Nanobody mutations at a Thermotoga protein interface

The target is the ribosomal protein eL8/eL30/eS12/Gadd45 domain-containing protein from Thermotoga.

Target sequence: MEDQIRRKVYSYIGFAVRARKIVFGKERIRAYIRSPREKKLIIIAEDTSERMKRDTIMRCENKKVPYVIMFSKEELGRLLDKPAVSVIGLEEDNLIDAILGMVK

Starting nanobody binder, numbered sequentially rather than by an antibody scheme: QLQLVESGGGLVQAGGSLRLSCTASGSAAVMGWFRQGPGKEREFVASISAVTGRTYYVDSVKGRFTISRDNAKNTLYLQMNSLKSEDTAVYYCAAGYVGGTKELSHWGKGTRVTVSS

Here is the predicted structure of the unmutated complex.
């Protein structure tokens, strides 16, 4: 069951990547969290350093941006043709709603 | 699925103290306490972030209740001091995989707290 949810979420992130509705990179993520967008979702890789997790989560909490901790850096990187990606943000409202509904 | 089991409820005189516990079967991004008094809707009491340790309280319990967590045991606590009759309620432990919001989707069965005059 949890594996099925994880696979569905990964597929939805893949769709967002193909639609060019993904943000990654330190400064872009910080701007995304601050942005006036109504709907946001941050995905933090499970194996992100504790310092980066804490910093990212604190920023999300301060701006009431929802986040989940899921996937490895390698798994997120693979979607973006990178060796590793620690943090991504989604820019497609329907995919955000769908993921939040599945993860709970 | 994440399982939550509360304990520590009971009967206490006004002005007294109780400590509630909640054991979780796994990790969550955020955990918290809600309560439902007789004839009332369920209301938020307190929450704590798993990673940052940041806490939030409803105004009516600030200074009287303290939420804390033991990461090693996946156990959430609510220390309730200076109890009042209006604190009488069933207290529910709640948790969620989505942080940054107050939405919690996993719930325990509750533990009853009765505060007598």
């Amino acid at each position: 069951m949890e594996d099925q949810i994880r696979r569905k979420v990964y597929s939805y992130i893949g769709f967002a990547v193909r639609a060019r509705k993904i943000v990654f990179g330190k400064e872009r993520i910080r701007a995304y969290i601050r942005s006036p967008r109504e709907k946001k979702l941050i995905i933090i890789a499970e194996d992100t350093s504790e310092r980066m997790k804490r910093d990212t989560i604190m920023r999300c909490e301060n701006k009431k941006v929802p986040y989940v901790i899921m996937f490895s850096k390698e798994e997120l990187g693979r979607l973006l043709d990178k060796p590793a990606v620690s943090v991504i943000g989604l820019e497609e409202d329907n995919l955000i709603d769908a993921i939040l509904g599945m993860v709970k | 699925q994440l399982q939550l089991v509360e304990s520590g409820g009971g009967l206490v005189q006004a002005g007294g103290s109780l400590r509630l516990s909640c054991t979780a079967s796994g990790s969550a991004a955020v955990m918290g306490w809600f309560r439902q008094g007789p004839g009332k809707e369920r209301e938020f009491v307190a929450s704590i972030s798993a990673v940052t340790g940041r806490t939030y309280y409803v105004d009516s319990v600030k200074g009287r209740f303290t939420i804390s967590r033991d990461n090693a045991k996946n156990t959430l606590y609510l220390q309730m001091n200076s109890l009042k009759s209006e604190d009488t309620a069933v207290y529910y432990c709640a948790a969620g995989y989505v942080g940054g919001t107050k939405e919690l989707s996993h719930w325990g069965k509750g533990t009853r707290v009765t505060v007598s005059s």

All structures and binding outcomes here are computed predictions, and none has been measured in an experiment.

1. Problem: The starting binder is the first working design. Its V98, in the CDR3 loop, packs against target P66, V68 and L100. True or false: V98I is predicted to cost the binder some binding. Solution: True, and the predicted loss is large. Isoleucine keeps target L100 but trades P66 and V68 for V103 and K104, while binder T101 also leaves target P66. The extra carbon seems to push the side chain out of a snug site.

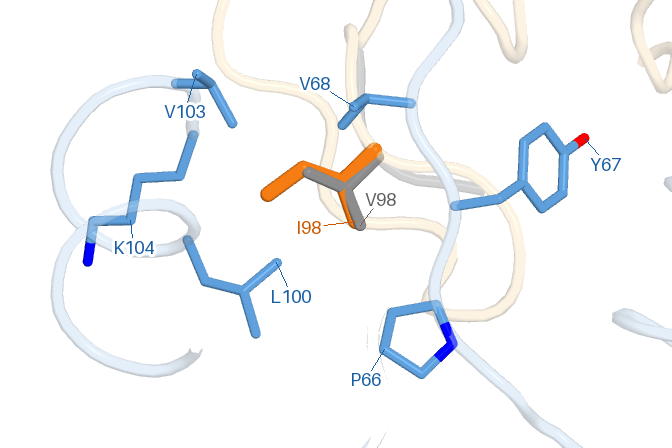
V98I near target P66, V68, L100 and V103, with the old side chain gray, the new one orange and target residues blue. Dashes in these pictures mark polar contacts in a single prediction; the text goes by what most predictions agree on, which may be fewer bonds.

2. Problem: Binder R54, in CDR2, hydrogen-bonds to N62 on a target helix. Categorise the predicted effect of R54K: affinity-enhancing, affinity-reducing or affinity-neutral. Solution: Strongly affinity-reducing, by prediction. The mutant cannot be placed reliably on the target. Lysine keeps the positive charge, so arginine's reach and hydrogen-bonding guanidinium group probably matter more than charge alone.

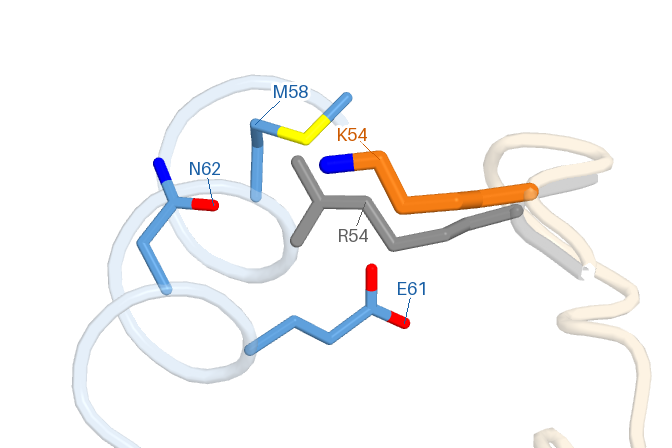
R54K, laid onto the earlier design's pose, with target M58, E61 and N62.

3. Problem: Binder V98 still rests against target P66, V68 and L100. How would you characterise the impact of V98L on the bound state? Solution: The modelled bound state is greatly destabilised. Like isoleucine, leucine touches target L100, V103 and K104 and gives up P66 and V68. Being hydrophobic is apparently not enough here, and the side chain must also be compact.

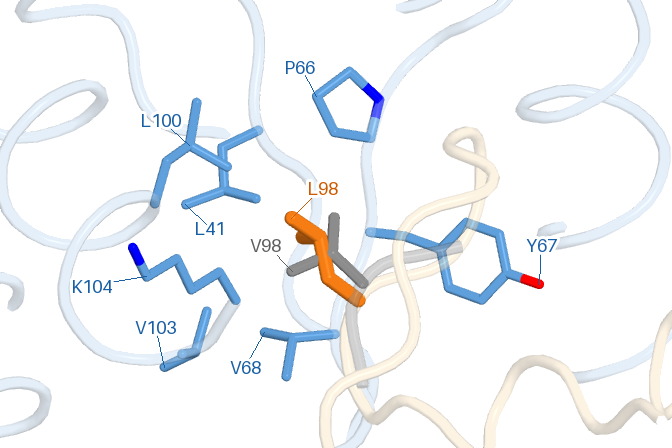
V98L among target L41, P66, V68, L100, V103 and K104.

4. Problem: Binder T52, in CDR2, lies against target I57 and M58 and hydrogen-bonds to E61. After T52F, how well is the binder expected to bind? Solution: Probably far less well than before. The ring touches target R54, I57 and M58 but has no hydroxyl for E61. Binder S49 also loses its bond to target E61, and binder V98 and S105 lose contacts, suggesting that the bulky ring disturbs the wider interface.

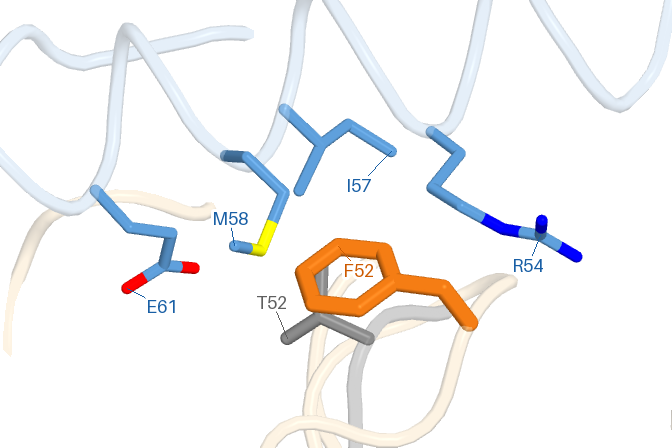
T52F beside target R54, I57, M58 and E61.

5. Problem: Binder Y97, in CDR3, touches V103 near the target's C-terminus. Which better describes the Y97L mutant in prediction: a stronger binder than the working design, or a weaker one? Solution: A stronger predicted binder, so Y97L joins the working design. Leucine touches the same target V103, so the contacts alone do not explain the gain. A smaller aliphatic side chain may fit that valine more comfortably than a phenol ring does.

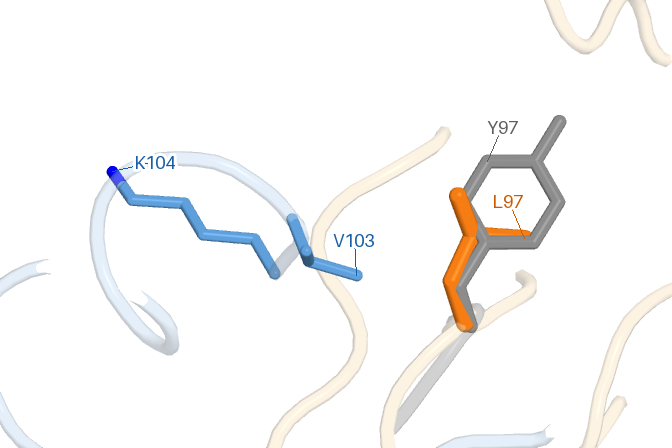
Y97L with target V103 and K104.

6. Problem: In the working design, now carrying Y97L, binder R54 hydrogen-bonds to target N62. True or false: R54Q would cost some predicted binding. Solution: True, much of the predicted binding is lost, and no dependable bound arrangement emerges. Glutamine can form hydrogen bonds, but it is shorter than arginine and uncharged, which may suit it poorly to target N62 and the acidic E61 next door.

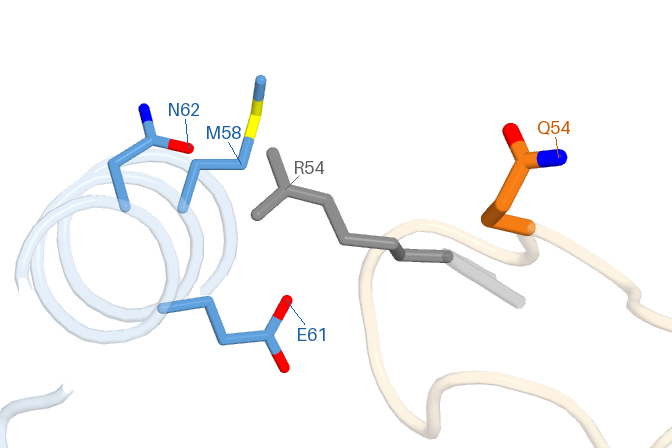
R54Q near target M58, E61 and N62.

7. Problem: Binder T52 touches target I57, M58 and E61 and hydrogen-bonds to the last. Categorise T52F, this time alongside Y97L: is it predicted to enhance affinity, reduce it or leave it alone? Solution: Predicted affinity falls sharply. The binder's placement is now too uncertain to read contacts from. The result on both backgrounds suggests that this spot on the target helix suits a small, hydroxyl-bearing side chain.

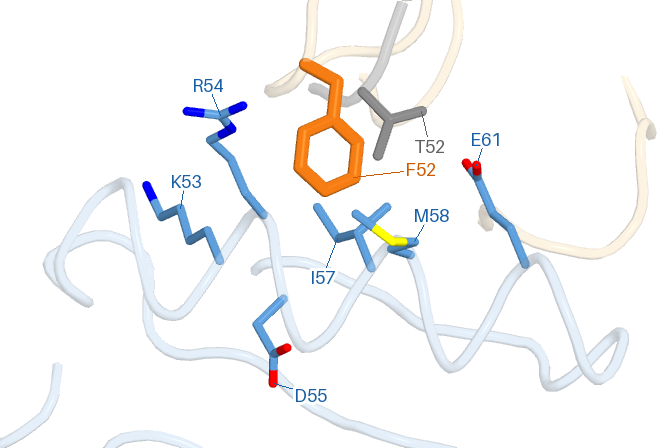
T52F with target K53, R54, D55, I57, M58 and E61.

8. Problem: Binder A29, in CDR1, sits against Y67 on a target strand. How would you characterise the impact of A29R on the bound state? Solution: The computed bound state is severely destabilised. No trustworthy pose is found, so the cause can only be inferred: a long, charged side chain may not fit where a methyl group meets the target's tyrosine.

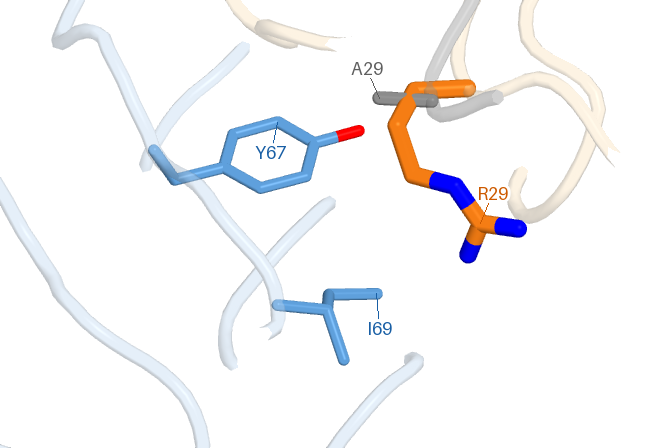
A29R beside target Y67 and I69.

9. Problem: Binder L104, in CDR3, makes no lasting contact with the target. After L104Y, how well is the binder predicted to bind? Solution: Probably about as well as before, and the working design keeps leucine. Tyrosine likewise finds no steady partner. Binder V51 gains a backbone hydrogen bond with target R54, while binder S105 loses its bond to the target K104 backbone, and these changes may offset each other.

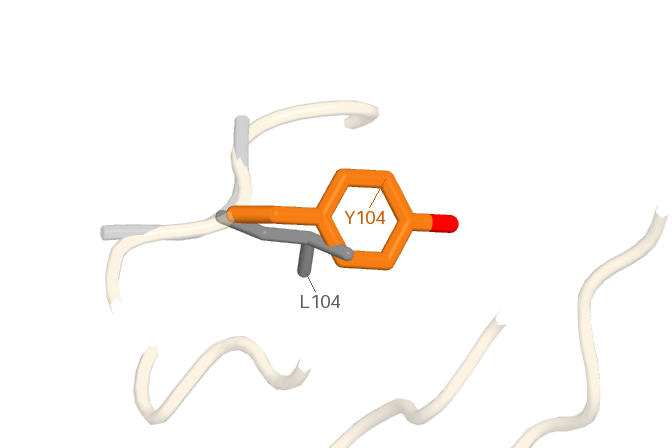
L104Y on the binder, with no target residue near enough to draw.

10. Problem: Binder S105, late in CDR3, touches the target's last residue, K104, and hydrogen-bonds to its backbone. Is S105Q predicted to be a stronger binder than the working design, or a weaker one? Solution: A much weaker one in the prediction. Glutamine still touches target K104 but loses the hydrogen bond, probably because it is too long for serine's geometry. CDR2 contacts also shift: binder S49 loses its bond to target E61, and binder T52 trades target M58 for R54.

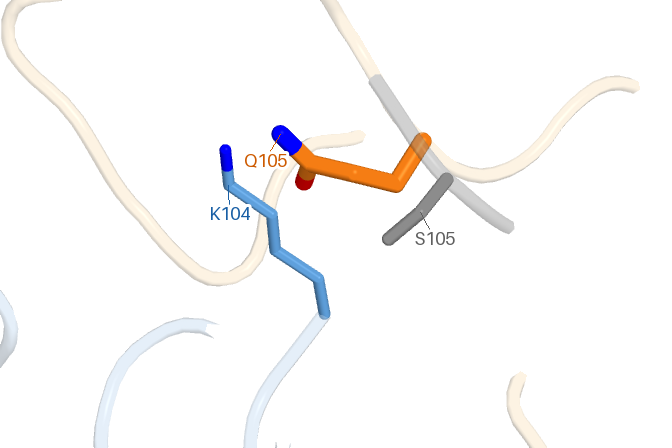
S105Q next to target K104.

11. Problem: Binder A29 contacts target Y67. True or false: A29Y would cost the binder some predicted binding. Solution: True, predicted binding drops steeply. Tyrosine spreads across target Y67, V68 and I69 and hydrogen-bonds to the I69 backbone. However, binder V51 stops packing against target R54, binder V98 leaves target V103, and binder S105 loses its bond to target K104. As with arginine, bulk is the likely trouble, with local gains coming at the expense of the overall fit.

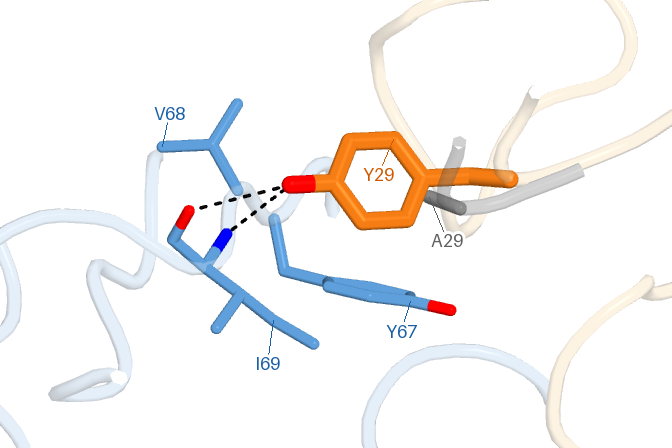
A29Y with target Y67, V68 and I69.

12. Problem: Binder L97 packs against target V103. Categorise the predicted effect of L97I: affinity-enhancing, affinity-reducing or affinity-neutral. Solution: Roughly affinity-neutral as modelled, so leucine stays. Isoleucine only grazes target M1, Y67, V68 and V103, and binder V98 loses touch with target V103. Position 97 seems to accept either aliphatic shape, making it more forgiving than position 98.

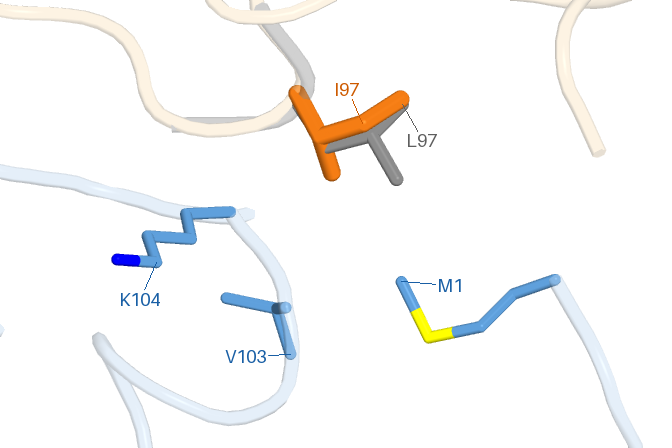
L97I near target M1, V103 and K104.

13. Problem: Binder R54 donates a hydrogen bond to target N62. How would you characterise the impact of R54I on the bound state? Solution: The predicted bound state is heavily destabilised, and the mutant's position on the target is unresolved. Isoleucine's side chain offers neither charge nor hydrogen bonds. Together with the lysine and glutamine mutants, this points to a specific need for arginine's long reach and guanidinium group.

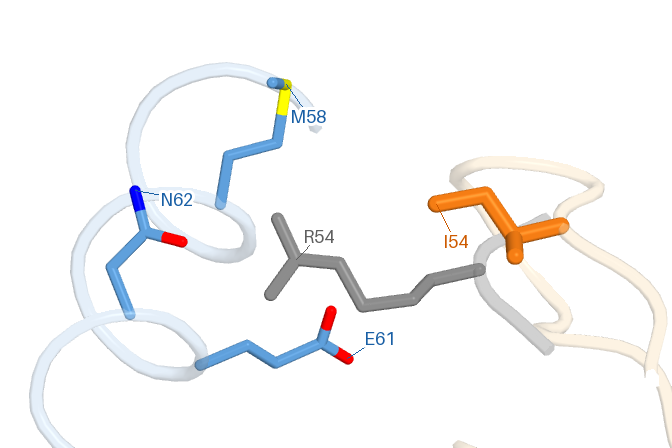
R54I alongside target M58, E61 and N62.

14. Problem: In the working design, binder V98 nestles among target P66, V68, L100, V103 and K104. After V98Q, how well is the binder expected to bind? Solution: Probably much less well than before. The modelled complex is too uncertain to assign new contacts. Glutamine is larger than valine, as isoleucine and leucine are, and burying its polar amide in a mostly hydrophobic patch probably adds a further cost.

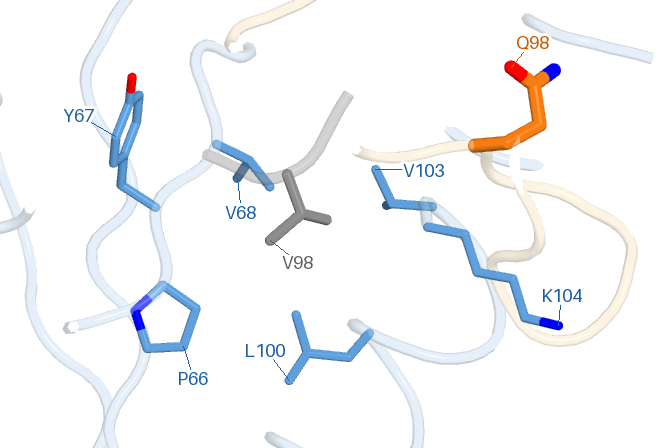
V98Q, laid onto the earlier design's pose, with target P66, V68, L100, V103 and K104.

15. Problem: Binder G96, early in CDR3, has no consistent target contact. Which better describes G96S in prediction: a stronger binder than the working design, or a weaker one? Solution: A stronger predicted binder, and G96S is carried forward with Y97L. Serine only brushes target K104, which hardly accounts for the gain. It allows fewer backbone conformations than glycine, so it may steady the loop that presents binder L97 and V98.

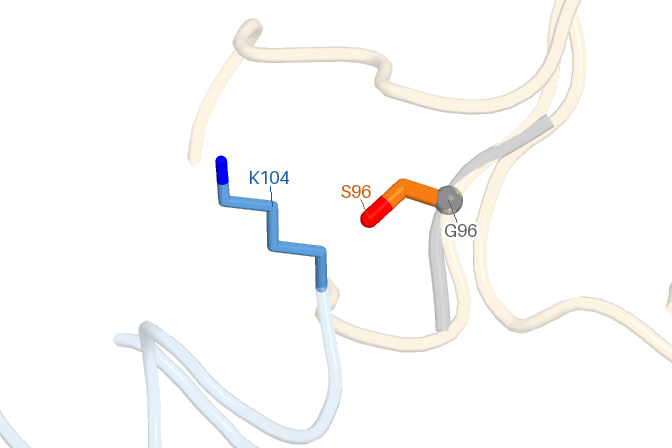
G96S near target K104.

16. Problem: Binder G99, in CDR3, pairs with target Y67 through a backbone-to-backbone hydrogen bond. True or false: G99Y would cost some predicted binding. Solution: True, the computed loss is large. The backbone bond survives and the ring touches target E61 and Y67, but binder R54 loses a salt bridge with target E61. Binder V51 and L97 also lose target K53 and V103, respectively. The added ring probably crowds a closely fitted part of the interface.

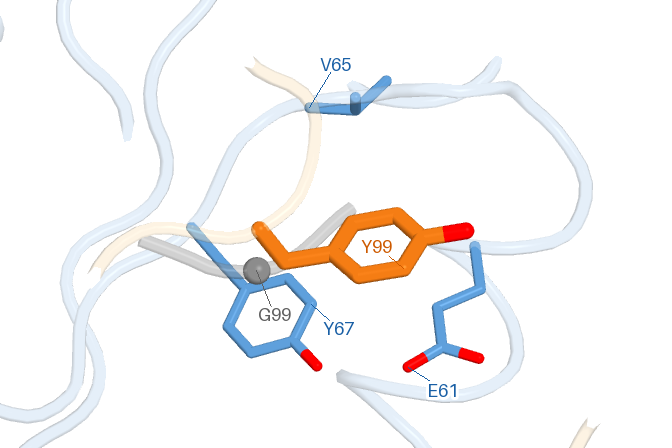
G99Y among target E61, V65 and Y67.

17. Problem: Binder A50, in CDR2, does not steadily touch the target. Categorise A50V by predicted affinity: enhancing, reducing or neutral. Solution: About neutral in the prediction, and the working design keeps alanine. Valine makes no steady contact either, though binder V98 loses touch with target K104. This side chain probably lies outside the contact surface, where a little extra bulk matters little.

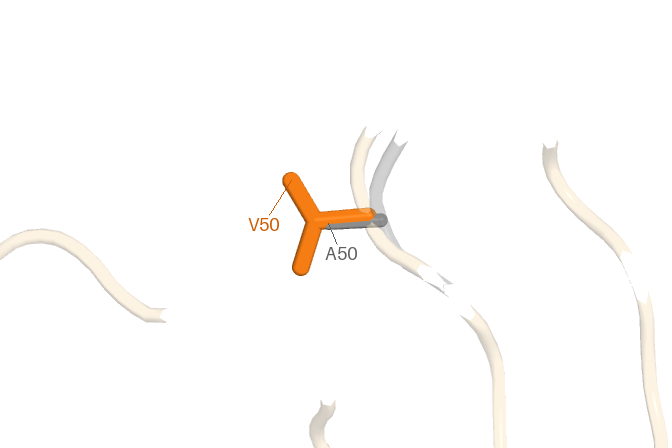
A50V on the binder, with no target residue close enough to show.

18. Problem: Binder H106, at the end of CDR3, hydrogen-bonds to the backbone of target K104. How would you characterise the impact of H106Q on the bound state? Solution: The modelled bound state is strongly destabilised. Glutamine keeps no lasting hold on the target, and binder L97 slips off target V103. Histidine's rigid ring may position the hydrogen bond in a way that a flexible amide cannot.

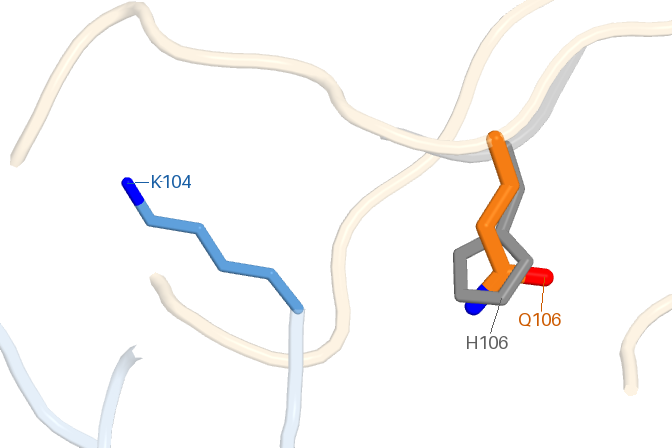
H106Q beside target K104.

The best design overall carries Y97L+G96S. It is predicted to bind far better than the starting binder, and its interface is modelled with confidence.

Final sequence: QLQLVESGGGLVQAGGSLRLSCTASGSAAVMGWFRQGPGKEREFVASISAVTGRTYYVDSVKGRFTISRDNAKNTLYLQMNSLKSEDTAVYYCAASLVGGTKELSHWGKGTRVTVSS

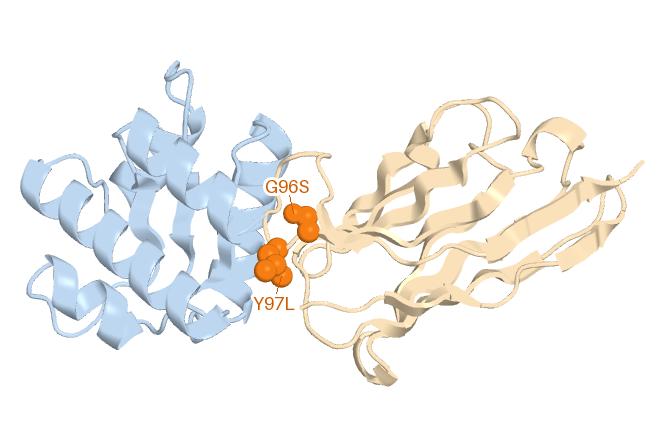
The whole final complex, with the target pale blue, the binder pale orange and the Y97L+G96S side chains as orange spheres.

Along the target helix spanning K53 to N62, the predictions favor a CDR2 with precisely placed polar groups. Binder S49 and T52 hydrogen-bond to target E61, while binder R54 forms a salt bridge with E61 and a hydrogen bond to N62. Binder V51 and T52 supply compact packing around target I57. Avoid phenylalanine at binder position 52, and keep arginine at 54, where even lysine fares badly.

Along the target's P66 to V68 stretch, the predictions favor small binder residues: alanine at 29 against target Y67, glycine at 99 for backbone pairing, and valine at 98 between target P66, V68 and L100. Binder T101 adds packing on target P66. Avoid enlarging positions 29, 98 and 99, even when a larger side chain offers new contacts.

At the target's C-terminus, the predictions favor leucine or isoleucine at binder position 97 near target V103, serine over glycine at 96, and binder S105 and H106 to hydrogen-bond with the target K104 backbone. Avoid glutamine at those last two positions. The mutations tried at binder positions 50 and 104, which lack steady target contacts, make little predicted difference.